# Changing an antibody Fv against D-ribose pyranase

A tyrosine lay along one strand of our target, bacterial D-ribose pyranase, offering an antibody both a ring to lean on and a hydroxyl for hydrogen bonding. Around it were isoleucines, methionines and many charged side chains.

The target sequence: MKKTTLLNSEISRIVAECGHKDLLVIADSGLPVPENTKRIDIALSPGIPSFLETLKAVLSELGVEKAYIAKEMIDKNNELYLEVTKLLQDKIIIIDHEKLKEMSKMSKAVIRTGEFTSFANIILQSGVEF

The starting antibody: VH: QVQLQESGPGLVKPSETLSLTCTVSGFSDNLPDLHWVRQAPGKGLEWLGVIFNGELKTYNTPFTSRLTISVDTSKNQFSLKLSSVTAADTAVYYCARQKYTYLEHWGQGTLVTVSS VL: EIVLTQSPDFQSVTPKEKVTITCRASQSVYKFLHWYQQKPDQSPKLLIKHASDLQSGIPSRFSGSGSGTDFTLTINSLEAEDAATYYCQQYFTLPSTFGQGTKLEIK

In silico complex, binder last:
């Protein structure tokens, strides 16, 4: 039985497949997922799982070099932004939401959560390779 | 030791294309997020653009039609091309590496003069 | 575009005095305001990041404060080597922007 907080087998496989510079997206329920990008849809019901719970689980196994968020998270979802900074501290890079959507097209996968609060999206860049 | 080094022609004729490179070494990551900033003689700093993750580009509004930023990942070389230059494009051009939200490392700059 | 306005543009200062430079943003940049020092014929050098965090290797006489729209760089007990031009920069919104600069000269 797994001893980690990350129990989802599909997410665990994607995390294990991430090399350095690979991008992994954790998204709210509303983020458009590009047609040619792998989608891991874990939304169960409104708000479940939350963005923050999903982020914590992924970070328990993924080494992150830097993370991109939209400036709109800071402006329009500041409480979430503060929780994200507790987890990622100085690794956060700010871009606007339209650029975040463009960048998600280059990701290895998009994990879609049940999160209903706005602009709850993050792009994690894997930095742990060896 | 983190190092950035700009290089380019020094002199460019009006209406031609200014081409610069920035060679990056000494970083622990493979591909930094890299900015271009310029400074006309006696003037302040002007932000030109950035390239994230070797692909995602953002340019300052006045330059969107003339500016191209790119990278050769095999050489860790970043490039800037500015087309249709005039005397107003005479400046010292800097590349700078972003850490988090600030520009931590700067090259020493290269002067480009636009003159007949 | 977020406009940063520095004050003063220029100041002639006496060694050992306290110097204050301000930067006002046209809209909130939260704490994403950074200060750079540029000595003649040199590239800019990061002094203060995130409004108040002193960069490694920068003397403790430099300090920064503020958040939102109003920011201050302070030099406690100015030294001759501090004669330079100082720039604030925001990176909350792209395009990133710089203040017009504040030139300090020694009397």
């Amino acid at each position: 039985m797994k001893k980690t907080t990350l129990l989802n087998s599909e997410i665990s496989r994607i995390v294990a497949e991430c090399g350095h510079k690979d991008l992994l997206v954790i998204a709210d329920s509303g983020l458009p997922v590009p047609e040619n990008t792998k989608r891991i849809d874990i939304a169960l019901s409104p708000g479940i799982p939350s963005f923050l719970e999903t982020l914590k689980a992924v970070l328990s196994e993924l080494g992150v070099e830097k993370a991109y968020i939209a400036k709109e998270m800071i402006d329009k979802n500041n409480e979430l932004y503060l929780e994200v900074t507790k987890l990622l501290q100085d690794k956060i890079i700010i871009i606007d939401h339209e650029k975040l959507k463009e960048m998600s097209k280059m990701s290895k996968a998009v994990i879609r959560t049940g999160e209903f609060t706005s602009f709850a999206n993050i792009i994690l860049q894997s930095g742990v390779e060896f | 030791q983190v190092q950035l080094q700009e290089s380019g022609p020094g002199l460019v004729k009006p209406s031609e294309t200014l081409s610069l490179t920035c060679t990056v070494s000494g970083f622990s990551d493979n591909l930094p997020d890299l900015h271009w900033v310029r400074q006309a003689p006696g003037k302040g700093l002007e932000w030109l653009g950035v390239i994230f993750n070797g692909e995602l580009k953002t340019y300052n509004t006045p330059f969107t039609s003339r500016l191209t930023i790119s990278v050769d990942t095999s050489k860790n070389q970043f490039s800037l091309k500015l087309s249709s230059v005039t005397a107003a494009d005479t400046a010292v051009y800097y590349c700078a590496r972003q850490k988090y939200t600030y520009l931590e490392h700067w090259g020493q700059g290269t002067l480009v003069t636009v003159s007949s | 575009e977020i406009v940063l306005t520095q004050s003063p543009d220029f100041q002639s200062v006496t060694p050992k005095e306290k110097v204050t430079i301000t930067c006002r943003a046209s809209q909130s940049v939260y704490k994403f305001l950074h200060w750079y020092q540029q000595k003649p014929d040199q590239s800019p050098k990061l002094l203060i990041k995130h409004a108040s965090d002193l960069q490694s290797g920068i003397p403790s006489r430099f300090s920064g404060s503020g958040s939102g729209t109003d920011f201050t760089l302070t030099i406690n007990s100015l030294e001759a080597e501090d004669a330079a031009t100082y720039y604030c920069q925001q990176y909350f919104t792209l395009p990133s922007t710089f203040g017009q600069g504040t030139k300090l000269e020694i009397k």

Every structure and every shift in binding here came from a computational model judging predicted interfaces, and none was measured. Residues are numbered sequentially along each chain. Antibody residues carry VH or VL, and the others, like that tyrosine, Tyr68, belong to the target. Each step began from the best design so far.

1. We begin in CDR-H2, with VH F52I. The phenylalanine had rested against Tyr68 and Ile95. The change was predicted to be harmful and was dropped. Isoleucine still met Tyr68 but no longer Ile95, and the hydrogen bond from VH Asp33 to Tyr68 disappeared. The broad ring probably spanned these strand residues better than a branched side chain could.

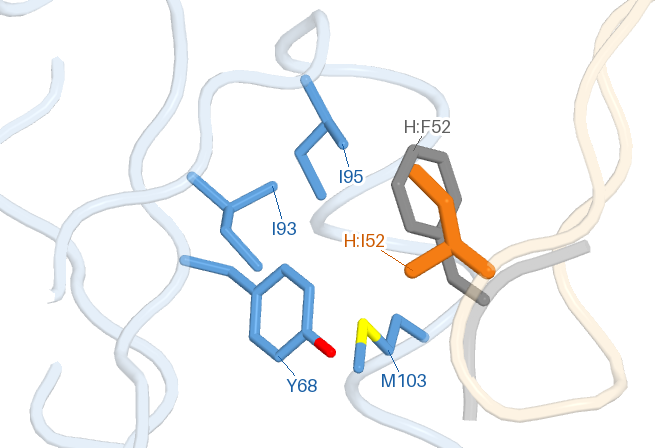
VH F52I is shown beside Tyr68 and Ile95, with the old side chain gray, the new one orange and target residues blue. The close-ups each come from a single predicted structure, whose polar contacts are dashed; a bond that most other predictions lack is treated as absent in the text.

2. Next came VH D33K + VH T58W. The aspartate, in CDR-H1, had formed a salt bridge with Lys66 and a hydrogen bond with Tyr68, while the CDR-H2 threonine grazed Lys99. The pair was expected to reduce affinity greatly and was discarded. The antibody could not be placed reliably, so its new contacts were unknown. A lysine facing Lys66 would plausibly be repelled, although the bulky tryptophan may also have contributed.

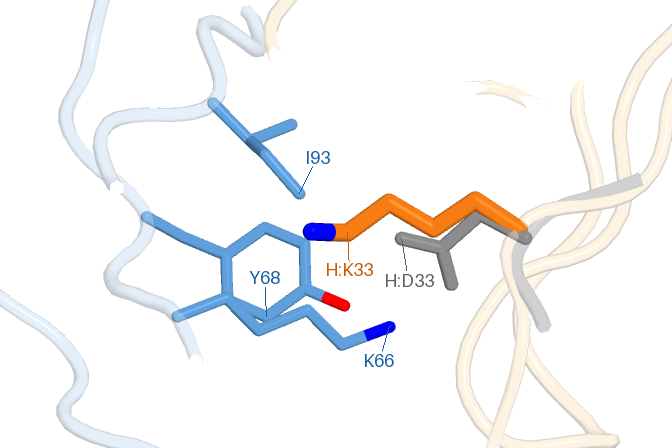
VH D33K appears near Lys66, Tyr68 and Ile93, with the variant laid onto the earlier design's pose.

3. VH Q98I replaced a CDR-H3 glutamine that had only brushed Ile93. It was predicted to be harmless but no help, so glutamine stayed. Isoleucine found no consistent partner. Elsewhere, VH Asn53 gained contact with Leu23 and a hydrogen bond to the Lys21 backbone, and VH Thr58 settled against Lys99, apparently without net benefit.

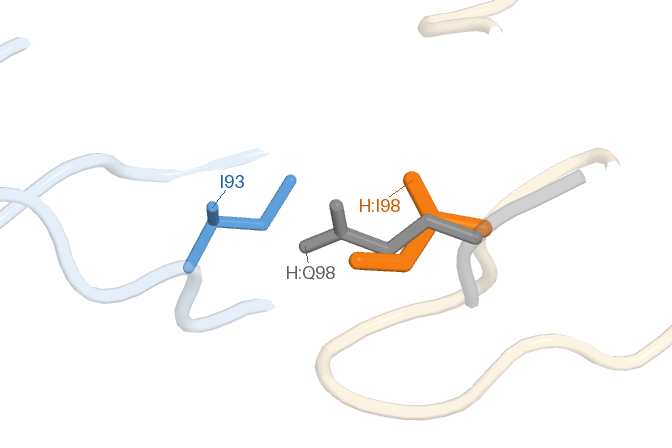
VH Q98I is drawn with the target's Ile93.

4. Back in CDR-H2, VH L56V shortened a leucine lying against the helical residues Lys99, Glu102 and Met103. This was expected to enhance affinity, and it became the best design so far. Valine kept the same partners, while VH Asn30 gained contact with Glu65. Perhaps the shorter side chain let the antibody sit more comfortably against the helix, though the local contacts did not show why.

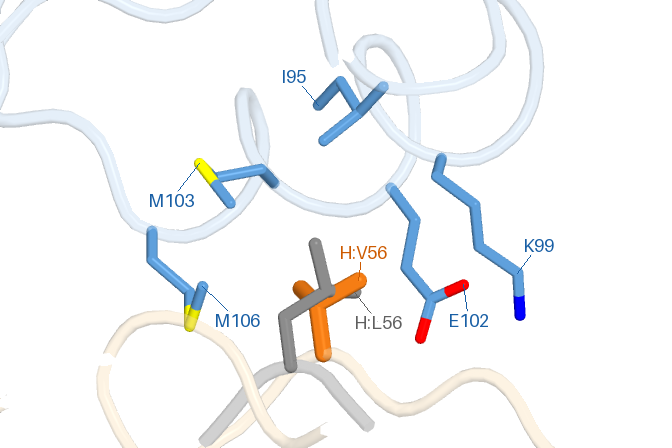
VH L56V is shown facing Lys99, Glu102 and Met103.

5. Next door, VH E55A trimmed a glutamate that had leaned on Met106. The change was predicted to be helpful and was carried forward. Alanine still touched Met106, and VL His50 now met Asp90. A carboxylate is costly to shield from water, so a small nonpolar group was probably a better neighbour for the methionine.

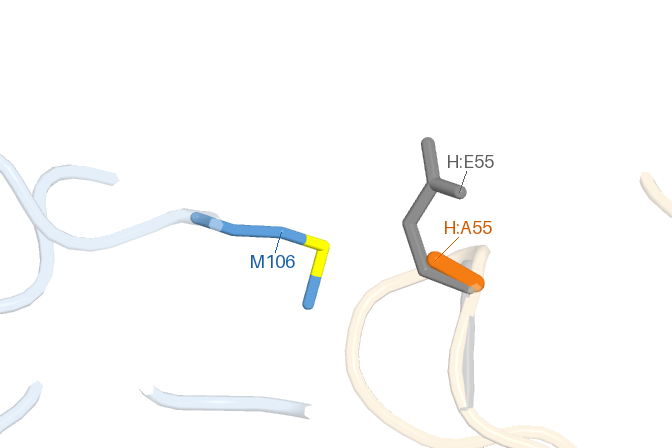
VH E55A appears next to Met106.

6. Now to CDR-L3 and VL F92G + VL T93S. The phenylalanine had covered Lys71, Ile74 and Asp75, and the threonine also touched Lys71. Together the changes were predicted to be very harmful, and neither was kept. Serine held on to Lys71, but glycine hardly reached it. Losing the ring seemed the likelier cause, although this step alone could not separate the two.

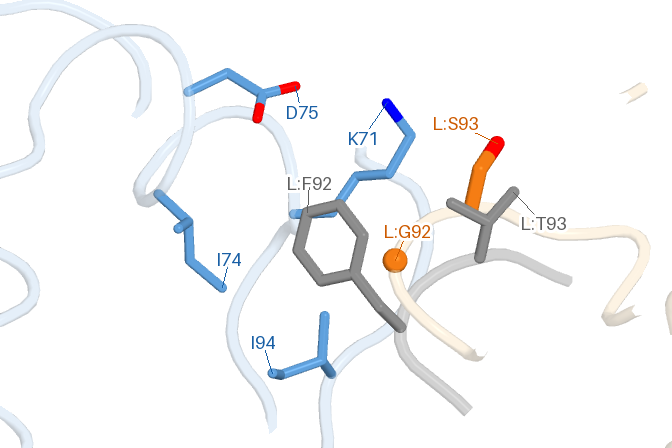
VL F92G + VL T93S is shown with Lys71, Ile74, Asp75 and Ile94.

7. VH V56L put leucine back where valine had been touching Lys99, Glu102 and Met103, this time beside VH Ala55. The reversal was expected to reduce affinity, so valine remained. Leucine met the same residues, but VH Phe52 lost its contact with Tyr68. As in step 4, the smaller residue was preferred, possibly because extra bulk here disturbed how the loop sat.

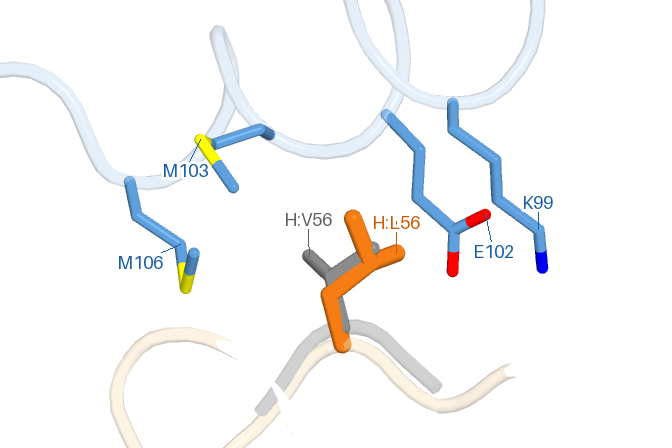
VH V56L is drawn against Lys99, Glu102, Met103 and Met106.

8. In CDR-H1, VH N30H replaced an asparagine that had touched His20, Lys21 and Glu65, with hydrogen bonds to Glu65 and the Lys21 backbone. Predicted affinity was essentially unchanged, and the change was not adopted. Histidine kept those neighbours and the bond to Glu65 but lacked the backbone bond. Either polar side chain seemed adequate here.

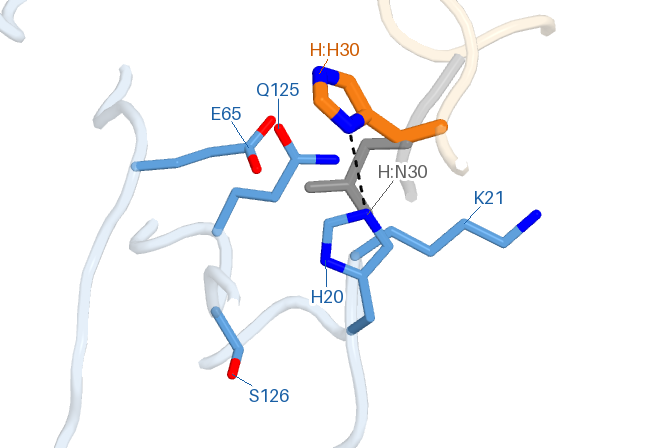
VH N30H appears among His20, Lys21 and Glu65.

9. VL F92I exchanged the ring lying across Lys71, Ile74 and Asp75 for a branched hydrocarbon. This was predicted to be harmful, and phenylalanine stayed. Isoleucine only skimmed Lys71, Ile74 and Ile94, and a new backbone hydrogen bond from VH Asp29 to Lys21 evidently did not compensate. Being hydrophobic seemed insufficient without the ring's reach and flat face.

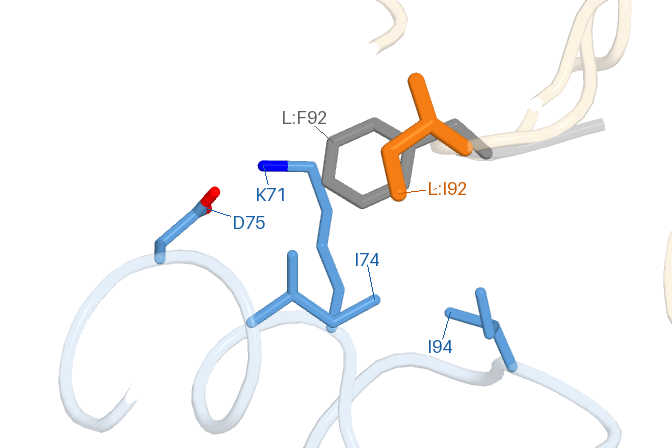
VL F92I is shown beside Lys71, Ile74, Asp75 and Ile94.

10. In CDR-H3, VH Y100L replaced a tyrosine resting on the loop residues Asp90 and Lys91. It was expected to reduce affinity and was set aside. Leucine kept both partners and even added Ile92, but VH Asn53 lost its hydrogen bond to Gln125 and VL His50 parted from Asp90. Tyrosine may have suited this charged loop better, or the losses elsewhere may have outweighed the local gain.

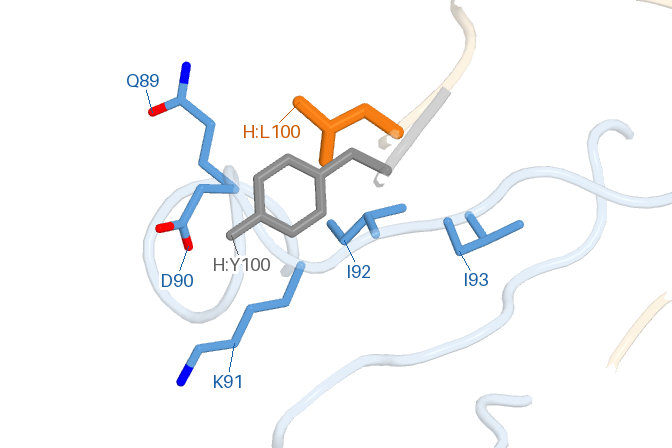
VH Y100L is drawn with Asp90, Lys91 and Ile92.

11. VL Y30N + VL H50Y altered CDR-L1 and CDR-L2 together. The tyrosine had touched Ile74 and hydrogen-bonded to Asp75, while the histidine lay against Asp90. The combination was predicted to be strongly harmful and was dropped. Asparagine made only glancing contact with Ile74 and Tyr81, the new tyrosine scarcely met Asp90, and VL Phe92 lost Asp75. A looser fit across the light chain was the likely reason, with each change's share unresolved.

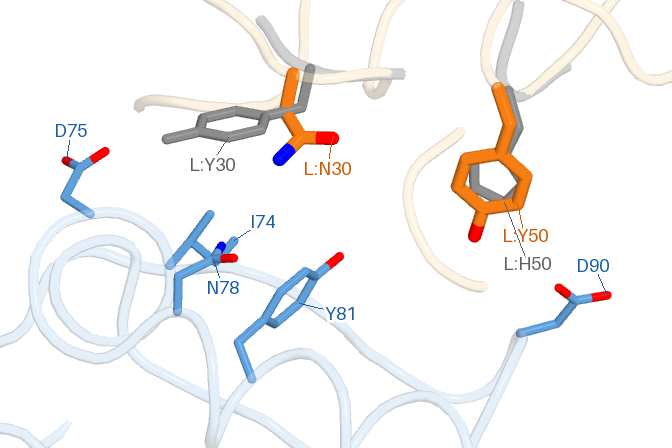
VL Y30N + VL H50Y appears with Ile74, Asp75, Tyr81 and Asp90.

12. VH N53Y + VL T93S involved both chains. The CDR-H2 asparagine had hydrogen-bonded to Gln125, and the threonine had rested on Lys71. This pair was expected to enhance affinity, and both changes entered the best design so far. Tyrosine spread over Leu23, Met106 and Gln125 and hydrogen-bonded to the Lys21 backbone, while serine formed a hydrogen bond with Lys71. The added nonpolar contact and the new bonds could each have helped, so neither change can take the credit alone.

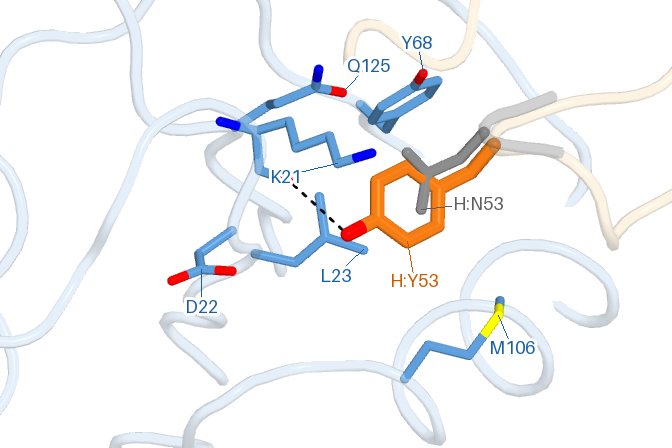
VH N53Y is shown among Lys21, Leu23, Met106 and Gln125.

13. With VL F92V, a small branched residue replaced the ring that still covered Lys71, Ile74 and Asp75. The change was expected to reduce affinity sharply and was not kept. Valine reached only Lys71. At Asp90, the salt bridge from VL Lys31 and the contact from VL His50 vanished, as did the close approach of the like-charged VL Asp53. The ring may therefore have helped to position the other light-chain loops.

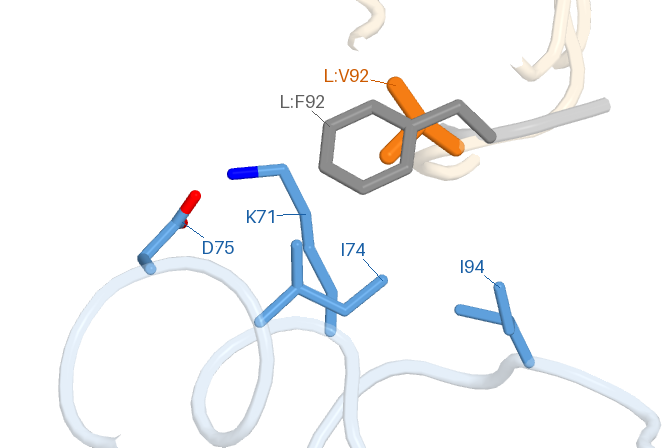
VL F92V is drawn near Lys71, Ile74, Asp75 and Ile94.

14. VL F92G, now on its own, removed that same side chain from Lys71, Ile74 and Asp75. It was predicted to be very harmful, and phenylalanine was retained. Glycine offered just a backbone hydrogen bond to Lys71. VL Tyr30 lost Ile74, VL Lys31 lost its salt bridge, and VH Tyr100 traded Lys91 for Ile92, while VH Phe52 gained Ile93. This suggested that the missing ring was enough to explain step 6.

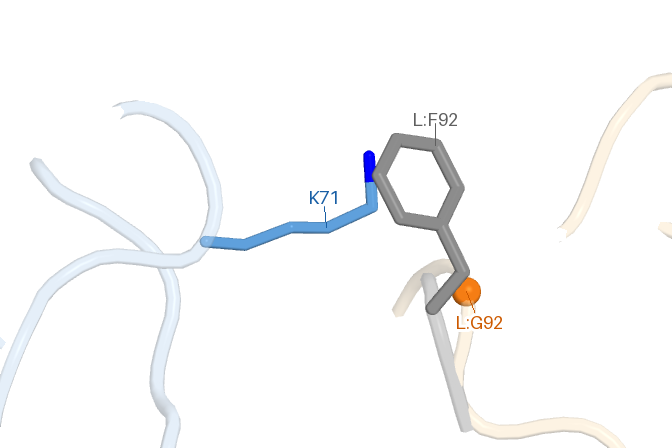
VL F92G appears beside Lys71, with the old binder laid onto the new pose.

15. Then came VH T58D + VL Y30L. The threonine had lightly touched Lys99, and the tyrosine had met Ile74 and hydrogen-bonded to Asp75. The pair was predicted to be harmless, with no clear gain, and was left behind. Aspartate leaned on Lys99 but sat near the like charge of Asp96, and leucine turned to Tyr81. Elsewhere, VH Tyr53 took over Met103 from VH Phe52 and VL Ser93 settled against Lys71, while VH Thr101 lost Ile94 and VL Phe32 lost Ile74. Gains and losses may have cancelled.

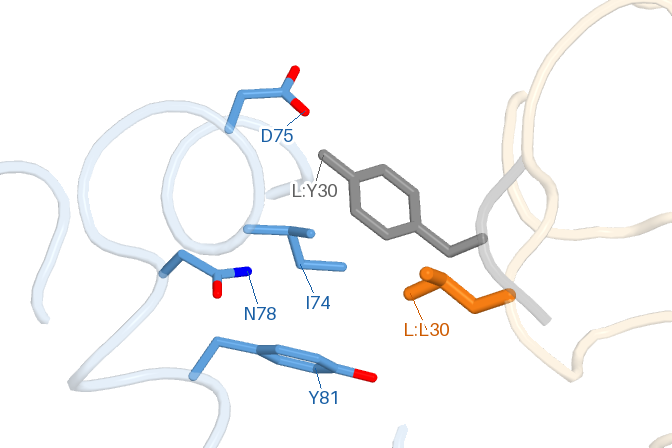
VL Y30L is shown with Ile74, Asp75, Asn78 and Tyr81.

16. VL Y30I replaced the same tyrosine, with its Ile74 contact and Asp75 hydrogen bond. This was expected to reduce affinity, so tyrosine stayed. Isoleucine merely brushed Ile74, and VL Lys31, VL His50 and VL Asp53 no longer engaged Asp90. It probably suffered from giving up the hydrogen bond without finding another resting place, as leucine had on Tyr81.

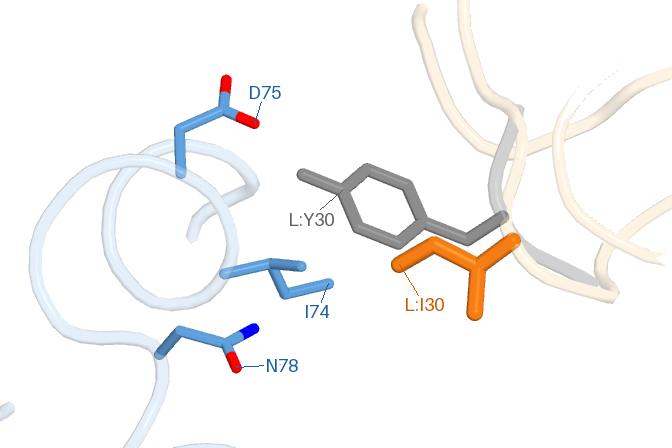
VL Y30I is drawn beside Ile74, Asp75 and Asn78.

The best design overall came from step 12 and carried VH N53Y + VH E55A + VH L56V + VL T93S. Its interface was modelled with confidence, and its predicted binding was far better than that of the start.

The final antibody: VH: QVQLQESGPGLVKPSETLSLTCTVSGFSDNLPDLHWVRQAPGKGLEWLGVIFYGAVKTYNTPFTSRLTISVDTSKNQFSLKLSSVTAADTAVYYCARQKYTYLEHWGQGTLVTVSS VL: EIVLTQSPDFQSVTPKEKVTITCRASQSVYKFLHWYQQKPDQSPKLLIKHASDLQSGIPSRFSGSGSGTDFTLTINSLEAEDAATYYCQQYFSLPSTFGQGTKLEIK

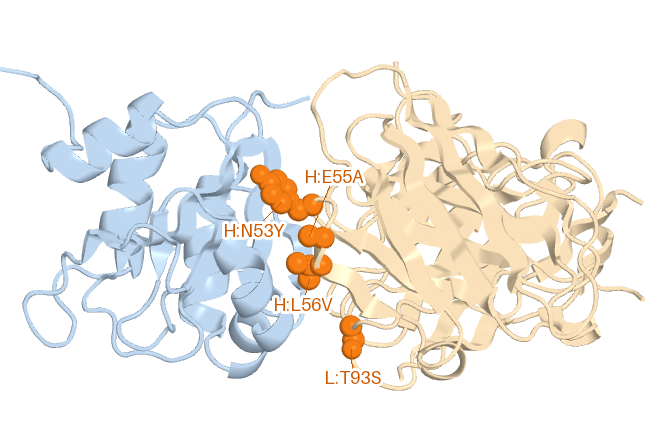
The whole final complex is shown with the target pale blue, the antibody pale orange and the side chains that differ from the start as orange spheres.

So what did this target want? On the helical patch of Lys71, Ile74 and Asp75, the predictions favored aromatic cover. VL Phe92 was the clearest case, since isoleucine did worse and valine or glycine far worse. VL Tyr30 added a hydrogen bond to Asp75, and leucine was tolerated there in one paired change. Across the strands and the Asp90 loop, VH Phe52 and VH Tyr100 were each preferred to the aliphatic residue tried.

Against the helix from Lys99 to Met106, the predictions favored small nonpolar side chains, VH Ala55 and VH Val56. They also favored, as a pair, VH Tyr53 reaching Leu23 and Met106 and VL Ser93 bonding to Lys71. VH positions 30 and 98 each accepted a substitute without benefit. The things to avoid, by these predictions, were shrinking the interface rings, putting glutamate against Met106, lengthening VH Val56, and probably reversing the charge of VH Asp33 opposite Lys66.